A surface that mixes charged side chains with small nonpolar ones poses a problem of compromise. A partner can gain by covering the nonpolar patches, but any polar group it strips of water needs a hydrogen bond in return. The site considered here, formed largely by helices and loops, belongs to a cupin domain protein from Pseudomonadota, and the binder is a nanobody. Every structure and every verdict on binding comes from computation, not measurement.

Target sequence: MNELTKGPSRVIGPDEGQSFWQPGPHHGHMTIKVGPGVEDDSDPGFAFGTQVLPPGCYVREHGHARNTEILFIYEGTGSAELDGVSQRIGPGSTILLGKYVGHTITNDGAVDMKFAWFFTPPGLDDVIRAVGIPKSEGDSPPQSFERPANMPEILKAAGYATAEEIAAAVRE

Starting nanobody: EVQLVESGGGLVQAGGSLRLFCAASGFTLRSYGMAWLRQAPGKRREWVALIFPSRNTYYADSVKDRFTISRDNAKNTVSLQMNSLKPEDTAIYFCARFFGGRFDLWGQGTQVTVSS

Predicted starting complex, target first:
Amino acid sequence: MNELTKGPSRVIGPDEGQSFWQPGPHHGHMTIKVGPGVEDDSDPGFAFGTQVLPPGCYVREHGHARNTEILFIYEGTGSAELDGVSQRIGPGSTILLGKYVGHTITNDGAVDMKFAWFFTPPGLDDVIRAVGIPKSEGDSPPQSFERPANMPEILKAAGYATAEEIAAAVRE
Amino acid sequence: EVQLVESGGGLVQAGGSLRLFCAASGFTLRSYGMAWLRQAPGKRREWVALIFPSRNTYYADSVKDRFTISRDNAKNTVSLQMNSLKPEDTAIYFCARFFGGRFDLWGQGTQVTVSS
């Protein structure tokens, strides 16, 4: 009752975490650094990690039914399209993605685009694990691959919004 | 050596409950998503429930609020608690490992029959 208990802390190295190659059109990789099931069974109430998006690649347009997401670009340049409105992004850019906001991130530059992602509550990290191929440090990129076919119910259950929901959603 | 073995199936009256178990051997469950799927006579195999290493759970609409998937990493098992069973739940139930975007390891299945 009167005892204060410290929360967990640690330093997570640049190459540490659970890493996954992503299917096309992304063709890059994502690393989950903090979140449920990363170190133990605890649930910090969010997930955080990084991703690398190669030149000429993009994150397929999608939206989230249950999560707010923040992206922070720390290397490379490109564009973000949010509900049809395009803006240039680069190092230092921060992108706020509320529920049902349709969004696409495109690397139209010559170098990898690298950014951090954060979302709360967690759950979208399960999709990273579900559609990706596990990556170890030093691995070569796999042959291009596609998302698992015929899994729209699983993706919806994990927190993806349908295109219809994105189109129908209104701002408060 | 790497295998999944289901148990707990059987005959139950409508409205009743059953608990299915899946024991993994040859690998540790901790790092994998795990699922239950089912195949009713004359139908395609369909997804029922998923649990990820995060312990987040996901359910098909047809079983939501009636079925509960859980995992016990220490015992290397996954279970499915099935409540309020209906004749439509009659099927062979399969435990599967979800890895790399696919179900890459399957159990033999266990029969669940719900009589009216």
């Amino acid at each position: 009752m009167n005892e204060l208990t410290k929360g967990p802390s640690r330093v997570i190295g640049p190459d540490e975490g659970q890493s996954f190659w992503q299917p096309g059109p992304h063709h890059g990789h994502m690393t989950i650094k903090v979140g449920p099931g990363v170190e133990d069974d605890s649930d910090p109430g969010f997930a955080f990690g990084t991703q690398v998006l190669p030149p000429g690649c993009y994150v397929r347009e999608h939206g989230h039914a249950r999560n707010t997401e923040i992206l922070f670009i720390y290397e490379g340049t490109g564009s973000a399209e949010l509900d049809g409105v395009s803006q240039r992004i680069g190092p230092g850019s921060t992108i706020l993605l509320g529920k049902y906001v349709g969004h696409t991130i495109t690397n139209d530059g010559a170098v990898d685009m690298k950014f951090a992602w954060f979302f709360t509550p967690p759950g979208l990290d399960d999709v990273i694990r579900a559609v990706g191929i596990p990556k170890s440090e030093g691995d070569s990129p796999p042959q291009s691959f596609e998302r698992p076919a015929n899994m729209p119910e699983i993706l919806k259950a994990a927190g993806y919004a349908t295109a219809e929901e994105i189109a129908a959603a209104v701002r408060e | 050596e790497v295998q999944l073995v289901e148990s707990g199936g059987g005959l139950v009256q409508a409205g009743g409950s059953l608990r299915l178990f899946c024991a993994a051997s040859g690998f540790t469950l901790r790092s994998y998503g795990m699922a239950w799927l089912r195949q009713a006579p004359g139908k395609r195999r369909e997804w029922v429930a998923l649990i990820f290493p995060s312990r987040n759970t996901y359910y098909a609409d047809s079983v939501k609020d009636r079925f509960t998937i859980s995992r016990d990493n220490a015992k290397n098992t996954v279970s499915l608690q099935m409540n309020s069973l209906k004749p439509e739940d009659t099927a062979i139930y399969f435990c599967a490992r979800f890895f790399g975007g696919r179900f890459d390891l399957w159990g033999q299945g266990t029969q669940v029959t719900v009589s009216s």

Numbering runs sequentially along each chain and follows no antibody scheme. Substitutions are always in the binder, and each mutant is compared with the template, the best design up to that point.

## Mutant 1: S54K

In CDR2, binder S54 rests against target P36 and hydrogen-bonds to target D126. With S54K in place, predicted binding falls. The mutant has no reliable docked position, so its contacts cannot be read. Lysine might seem a natural partner for aspartate, but its long chain probably cannot reproduce the short reach of a serine hydroxyl. The template is unchanged.

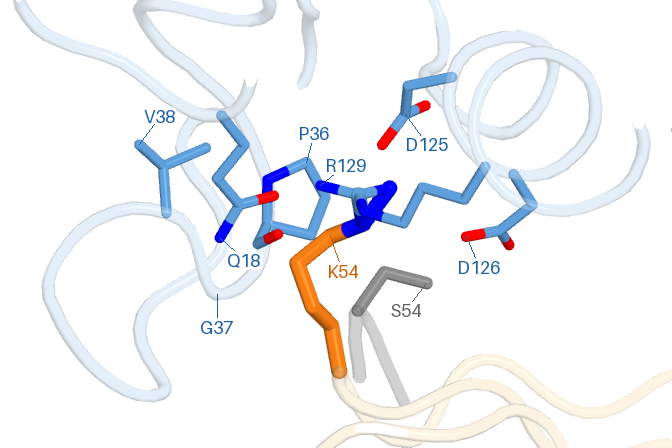
S54K near target P36, D125 and D126, with the old side chain in gray, the new one in orange and target residues in blue. Dashes in these pictures mark polar contacts in a single prediction; a bond that most other predictions lack is treated as absent in the text.

## Mutant 2: F52K

The ring of binder F52, also in CDR2, lies over the helical target residues D126 and A130. F52K appears severely detrimental to predicted binding. No convincing complex emerges. Lysine presumably removes a broad nonpolar face and puts a charge where it is hard to solvate, so phenylalanine stays.

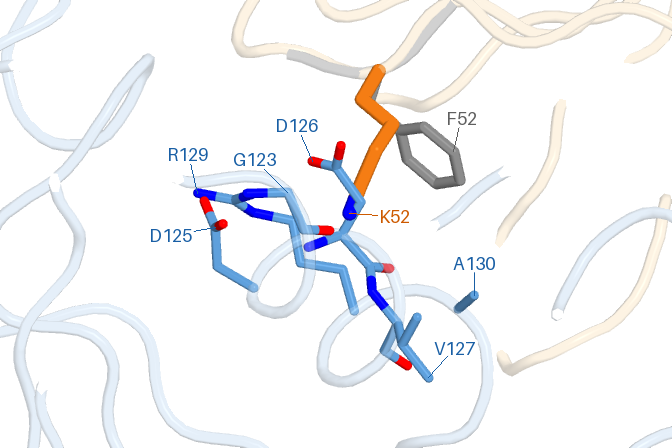
F52K, laid onto the template's pose, near target D126, R129 and A130.

## Mutant 3: Y58H+F98R

Binder Y58 in CDR2 hydrogen-bonds to target D126 and covers A157 and A158, while binder F98 in CDR3 meets target A130 and M151. All told, this variant is predicted to bind the target more weakly. Its placement is uncertain. Both substitutions put more polar groups against largely nonpolar partners, and either could be responsible. Neither is kept.

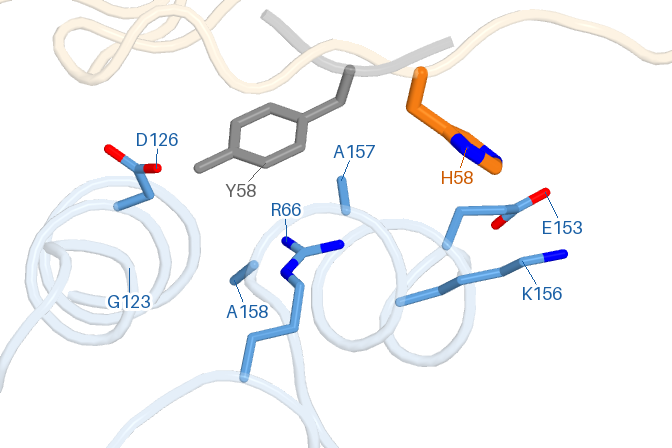
Y58H near target D126, A157 and A158.

## Mutant 4: R30H+R55H

Binder R30 in CDR1 and R55 in CDR2 each form a salt bridge with target D41. With R30H+R55H in place, computed binding stays about level. H30 only grazes target G37 and E39, and H55 makes marginal contact with D41. The salt bridges evidently add little, perhaps because water competes well for these charges. The template stands.

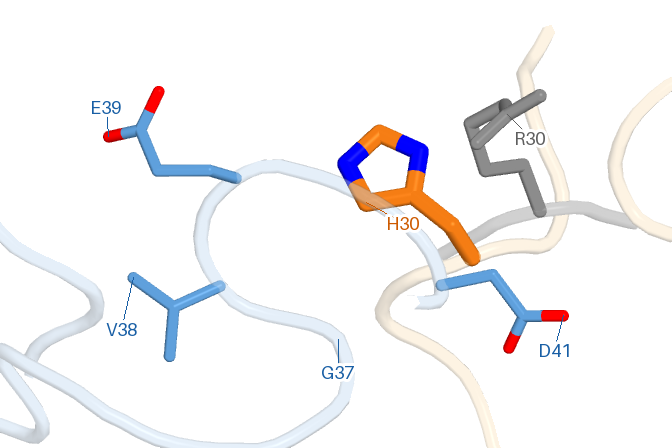
R30H near target G37, E39 and D41.

## Mutant 5: P53W+R55N

Binder P53 in CDR2 leans on target R129, and binder R55 pairs with target D41. P53W+R55N appears inconsequential for predicted binding. W53 still lies against R129, whereas N55 has no lasting partner. The R55 salt bridge again looks dispensable, although opposing effects could cancel. The pair is not adopted.

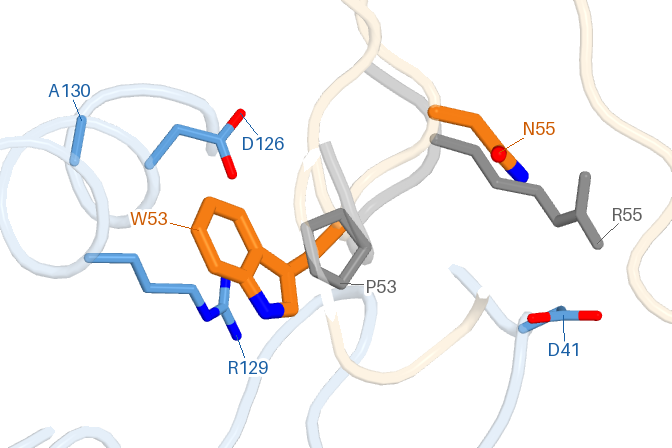
P53W+R55N near target D41, D126 and R129.

## Mutant 6: Y58W

This mutant changes only binder Y58, which hydrogen-bonds to target D126 and covers A157 and A158. The Y58W variant is predicted to bind the target more strongly. The side chain gives up its hydrogen bond and lies along target E153, K156 and A157. Elsewhere, binder W47 reaches target N150, F52 reaches A157, and the S54 backbone bonds to D126. The broader ring probably covers this helix better and helps its neighbours settle. Y58W enters the template.

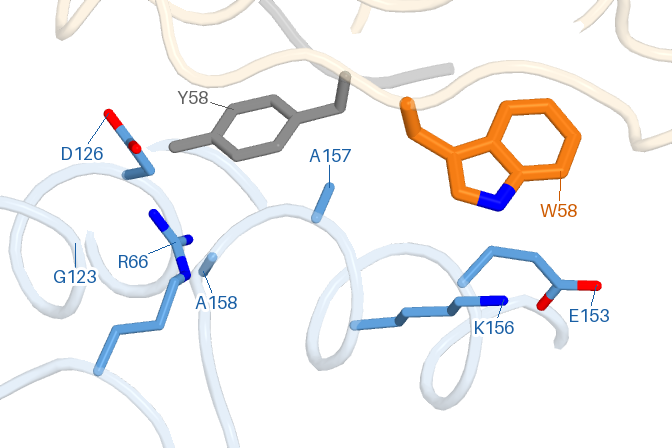
Y58W near target E153, K156 and A157.

## Mutant 7: T57L

Binder T57 in CDR2 only skims target A157. With T57L in place, predicted binding stays about the same. Leucine makes equally faint contact, while small rearrangements nearby include binder N56 bonding to the backbone of target G123 and taking over A157 from F52. Added nonpolar bulk seems to have little to cover here, and threonine remains.

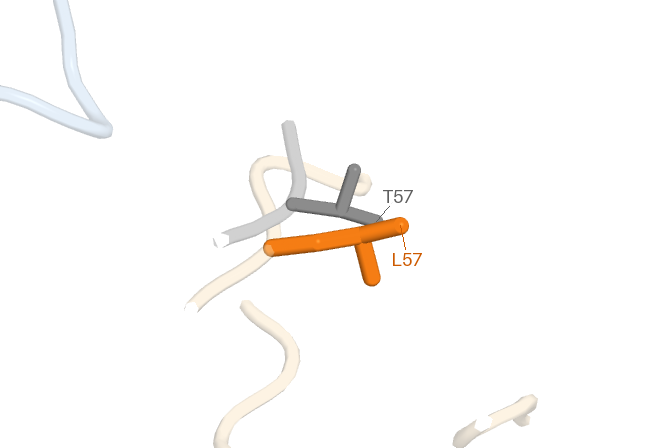
T57L, with no target residue close enough to be drawn.

## Mutant 8: R30S+G101R

Binder R30 lies against target G37 and D40 and pairs with D41. Binder G101 in CDR3 began with a backbone hydrogen bond to target A130. R30S+G101R appears beneficial to predicted binding.

S30 retains only light contact. R101, however, hydrogen-bonds to the backbone of target V131 and E146 and lies against V131, G132, F145 and P148, though binder G100 loses a backbone bond to A130. Filling space that glycine leaves empty is the likely gain, but neither substitution is tested alone. Both join the template.

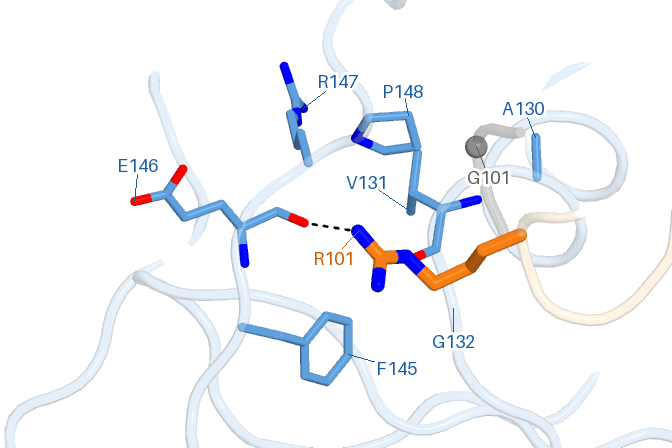
G101R near target V131, F145, E146 and P148.

## Mutant 9: T57S+F98Y

Binder T57 brushes target A157, and binder F98 rests on target A130. All told, this variant is expected to bind the target no differently. S57 remains peripheral, while Y98 adds a hydrogen bond to the A130 backbone. In CDR2, the S54 side chain switches from target D126 to D125, F52 reaches R129, and N56 bonds to the G123 backbone. The new bonds may merely repay the cost of displacing water. The template is retained.

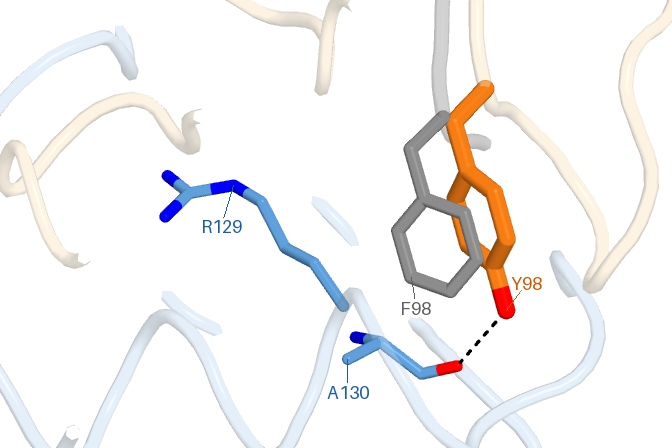
F98Y beside target R129 and A130.

## Mutant 10: S31T+F99S

Binder S31 in CDR1 hydrogen-bonds to the backbone of target G37, and binder F99 in CDR3 covers target F20 and P134. With S31T+F99S in place, modelled binding falls. T31 loses the bond and just grazes target Q18, G37 and R129, while S99 holds no persistent contact. Uncovering a nonpolar patch is a plausible cost, but so is the lost bond. Both substitutions are dropped.

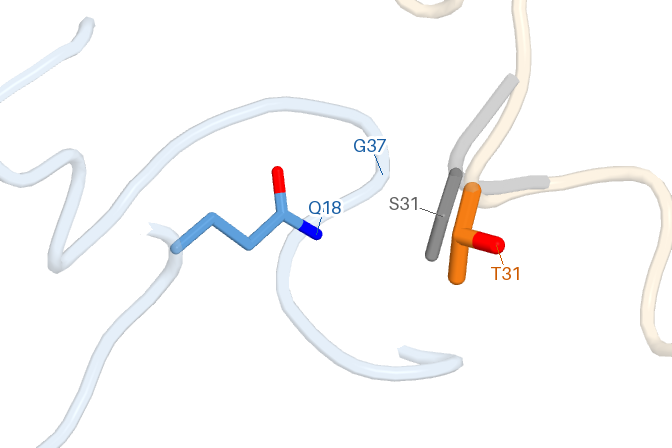
S31T near target Q18 and G37.

## Mutant 11: S31Q+F52N

Binder S31 bonds to the target's G37 backbone, and binder F52 now contacts target D126 and I154. S31Q+F52N appears highly detrimental to predicted binding. The model cannot place this mutant with confidence. As with F52K, a polar group replaces the ring, which could suffice to explain the loss, although Q31 may contribute. The template is unchanged.

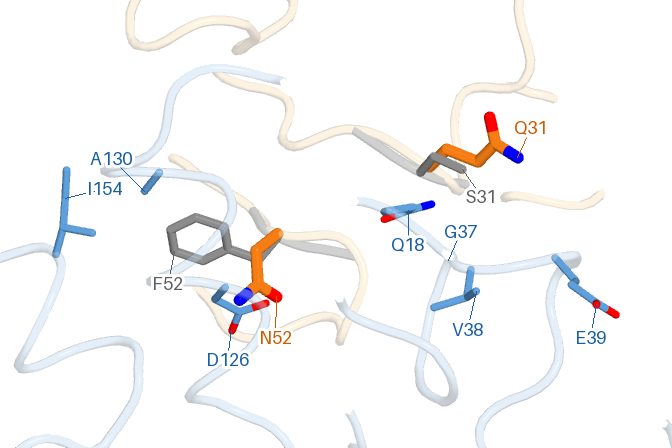
S31Q+F52N, laid onto the template's pose, near target G37, D126, A130 and I154.

## Mutant 12: P53Y

Binder P53 sits against target P36 and R129. The P53Y variant is predicted to bind the target far more weakly. Y53 contacts P36 and G37 but leaves R129. Size alone is an inadequate explanation, since tryptophan is tolerated alongside R55N in an earlier template. Tryptophan keeps the R129 contact, which may matter, but the contacts do not settle the cause. Proline stays.

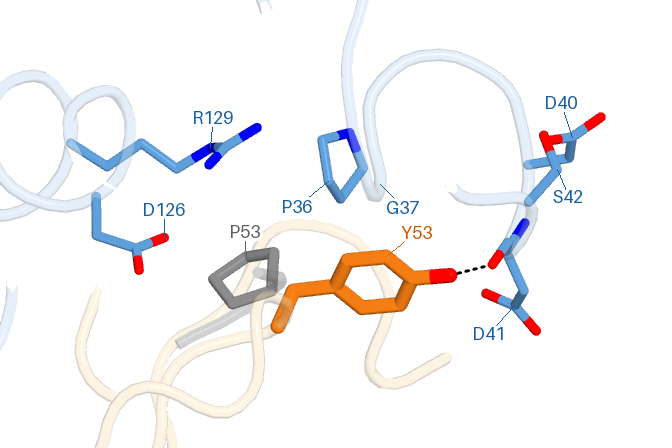
P53Y near target P36, G37 and R129.

## Mutant 13: F98Y+R101Q

Binder F98 rests on target A130. Binder R101 bonds to the backbone of target V131 and E146 and touches V131, G132, F145 and P148. With F98Y+R101Q in place, predicted binding rises.

Q101 preserves the backbone bonds and the packing against V131 and P148, so positive charge is not needed to make them. Y98 bonds to the A130 backbone, and CDR2 adjusts as in mutant 9. Because F98Y brings no gain there, glutamine may be the helpful change, perhaps being cheaper to desolvate than arginine, though it is never tested alone. Both substitutions enter the template.

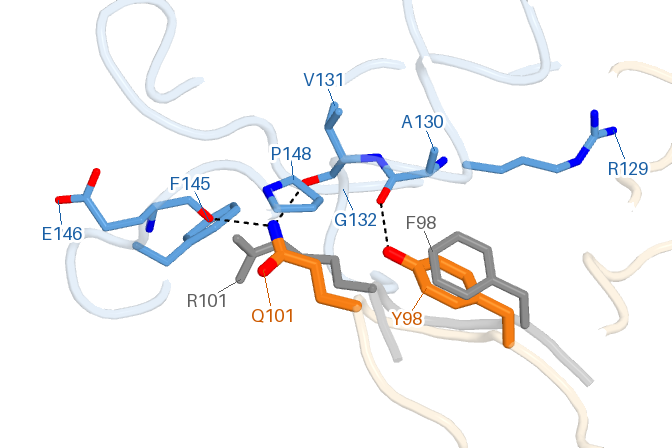
F98Y+R101Q near target A130, V131, E146 and P148.

## Mutant 14: F52M+S54Y

Binder F52 spans target D126, R129 and A130. Binder S54 nestles against target P36 and P122, bonding to D125 through its side chain and to D126 through its backbone. F52M+S54Y appears very detrimental to predicted binding. No dependable binding geometry is found. Methionine lacks the flat ring, and tyrosine probably crowds the serine's niche, but their effects cannot be separated. Neither is kept.

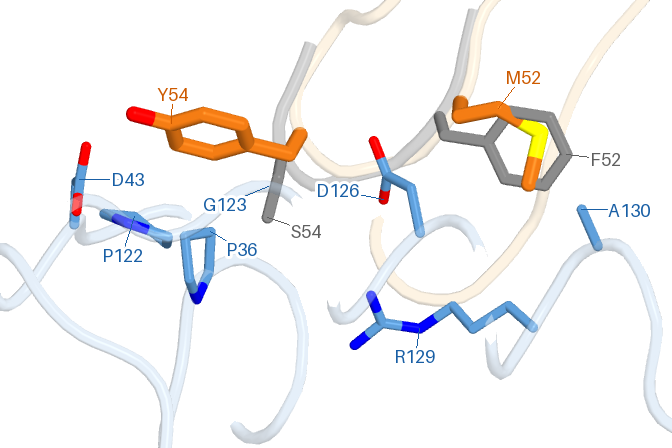
F52M+S54Y near target P36, P122, D126 and A130.

## Mutant 15: S54W

Here binder S54 alone changes, in its position against target P36, P122, D125 and D126. All told, the S54W variant is predicted to bind the target much more weakly. Its docking is unresolved. A large indole is unlikely to fit where a serine lies so close to prolines and a helix. The template keeps S54.

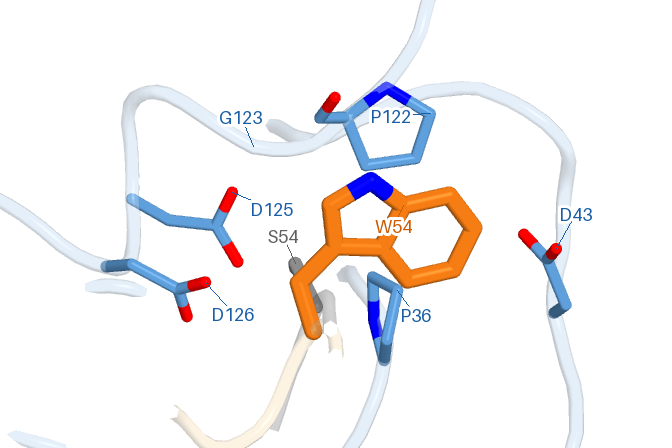
S54W near target P36, P122, D125 and D126.

## Mutant 16: S54D

Aspartate is a more compact replacement for binder S54, whose hydrogen-bond partners are target D125 and D126. With S54D in place, computed binding falls sharply. Again no credible complex forms. A carboxylate cannot donate the serine's hydrogen bond and would probably be repelled by the target's aspartates. Together, the substitutions here suggest a need for both small size and a neutral donor, and serine remains.

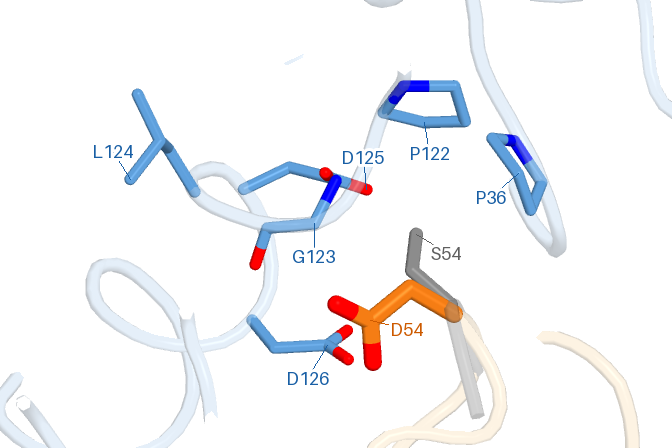
S54D, laid onto the template's pose, near target P122, D125 and D126.

## Mutant 17: T57I+F99L

Binder T57 lightly touches target A157, while binder F99 covers target F20 and P134. T57I+F99L appears beneficial to predicted binding.

I57 remains marginal, L99 keeps P134 but releases F20, and binder N56 gains a bond to the backbone of target A158. Leucine may suit P134 well, or the branched isoleucine may steady CDR2 next to N56. The contacts do not decide between these readings, but position 99 evidently need not be aromatic. The pair joins the template.

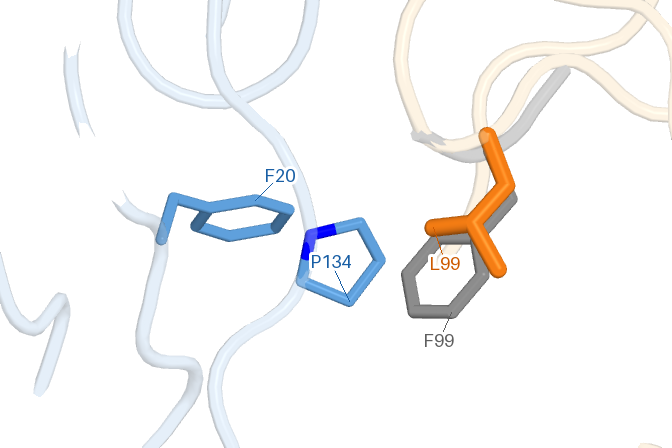
F99L near target F20 and P134.

## Mutant 18: F52L+P53F

Binder F52 covers target D126, R129 and A130, and the adjacent P53 leans on R129. This variant is predicted to bind the target far more weakly. L52 retains only D126, while F53 takes over the F52 footprint. Binder S54 loses target P122 and trades its D125 bond for one to D126, and binder S31 loses its bond to G37. Moving the ring along by one residue seems to disturb the surrounding fit, even though the same helix is covered. Neither substitution is kept.

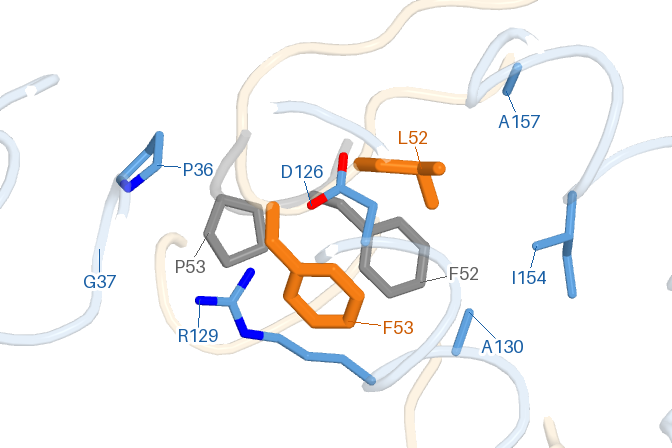
F52L+P53F near target D126, R129 and A130.

## The resulting design

The best design overall is mutant 17, which differs from the start by R30S+T57I+Y58W+F98Y+F99L+G101Q. Its modelled interface is confident, and its predicted binding is far stronger than that of the starting nanobody.

Final sequence: EVQLVESGGGLVQAGGSLRLFCAASGFTLSSYGMAWLRQAPGKRREWVALIFPSRNIWYADSVKDRFTISRDNAKNTVSLQMNSLKPEDTAIYFCARYLGQRFDLWGQGTQVTVSS

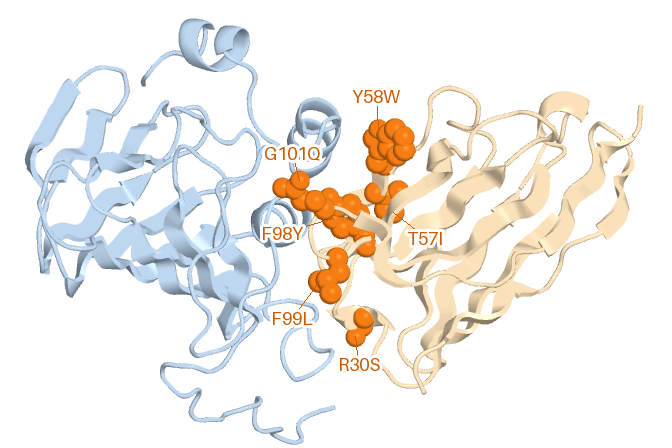
The final complex, with the target in pale blue, the binder in pale orange and side chains that differ from the start as orange spheres.

## What this target wants

The predictions favor an interface centred on CDR2. Binder F52 supplies a flat nonpolar face to target D126, R129 and A130, and S54 supplies a small hydroxyl beside P36, P122 and D125. Between them, proline is the safest choice at 53. Binder N56, never varied, bonds to target D126 and the backbone of G123 and A158. At 58, tryptophan is preferred against the helix bearing target E153.

In CDR3, the favored combination is an aromatic residue at 98 against target A130, a nonpolar one at 99 against P134, and a side chain at 101 long enough to hydrogen-bond to the backbone of V131 and E146. Neutral glutamine serves in that role. These preferences are less certain because they come from paired substitutions.

The predictions argue against replacing F52, putting bulk or charge at 54, or using tyrosine at 53. They also suggest caution in shrinking 99 to serine or disturbing the bond from binder S31 to target G37. Position 57 tolerates varied side chains, and salt bridges from 30 and 55 to target D41 appear expendable. In these models, the site rewards close nonpolar fit and well-placed neutral hydrogen bonds more than the pairing of charges.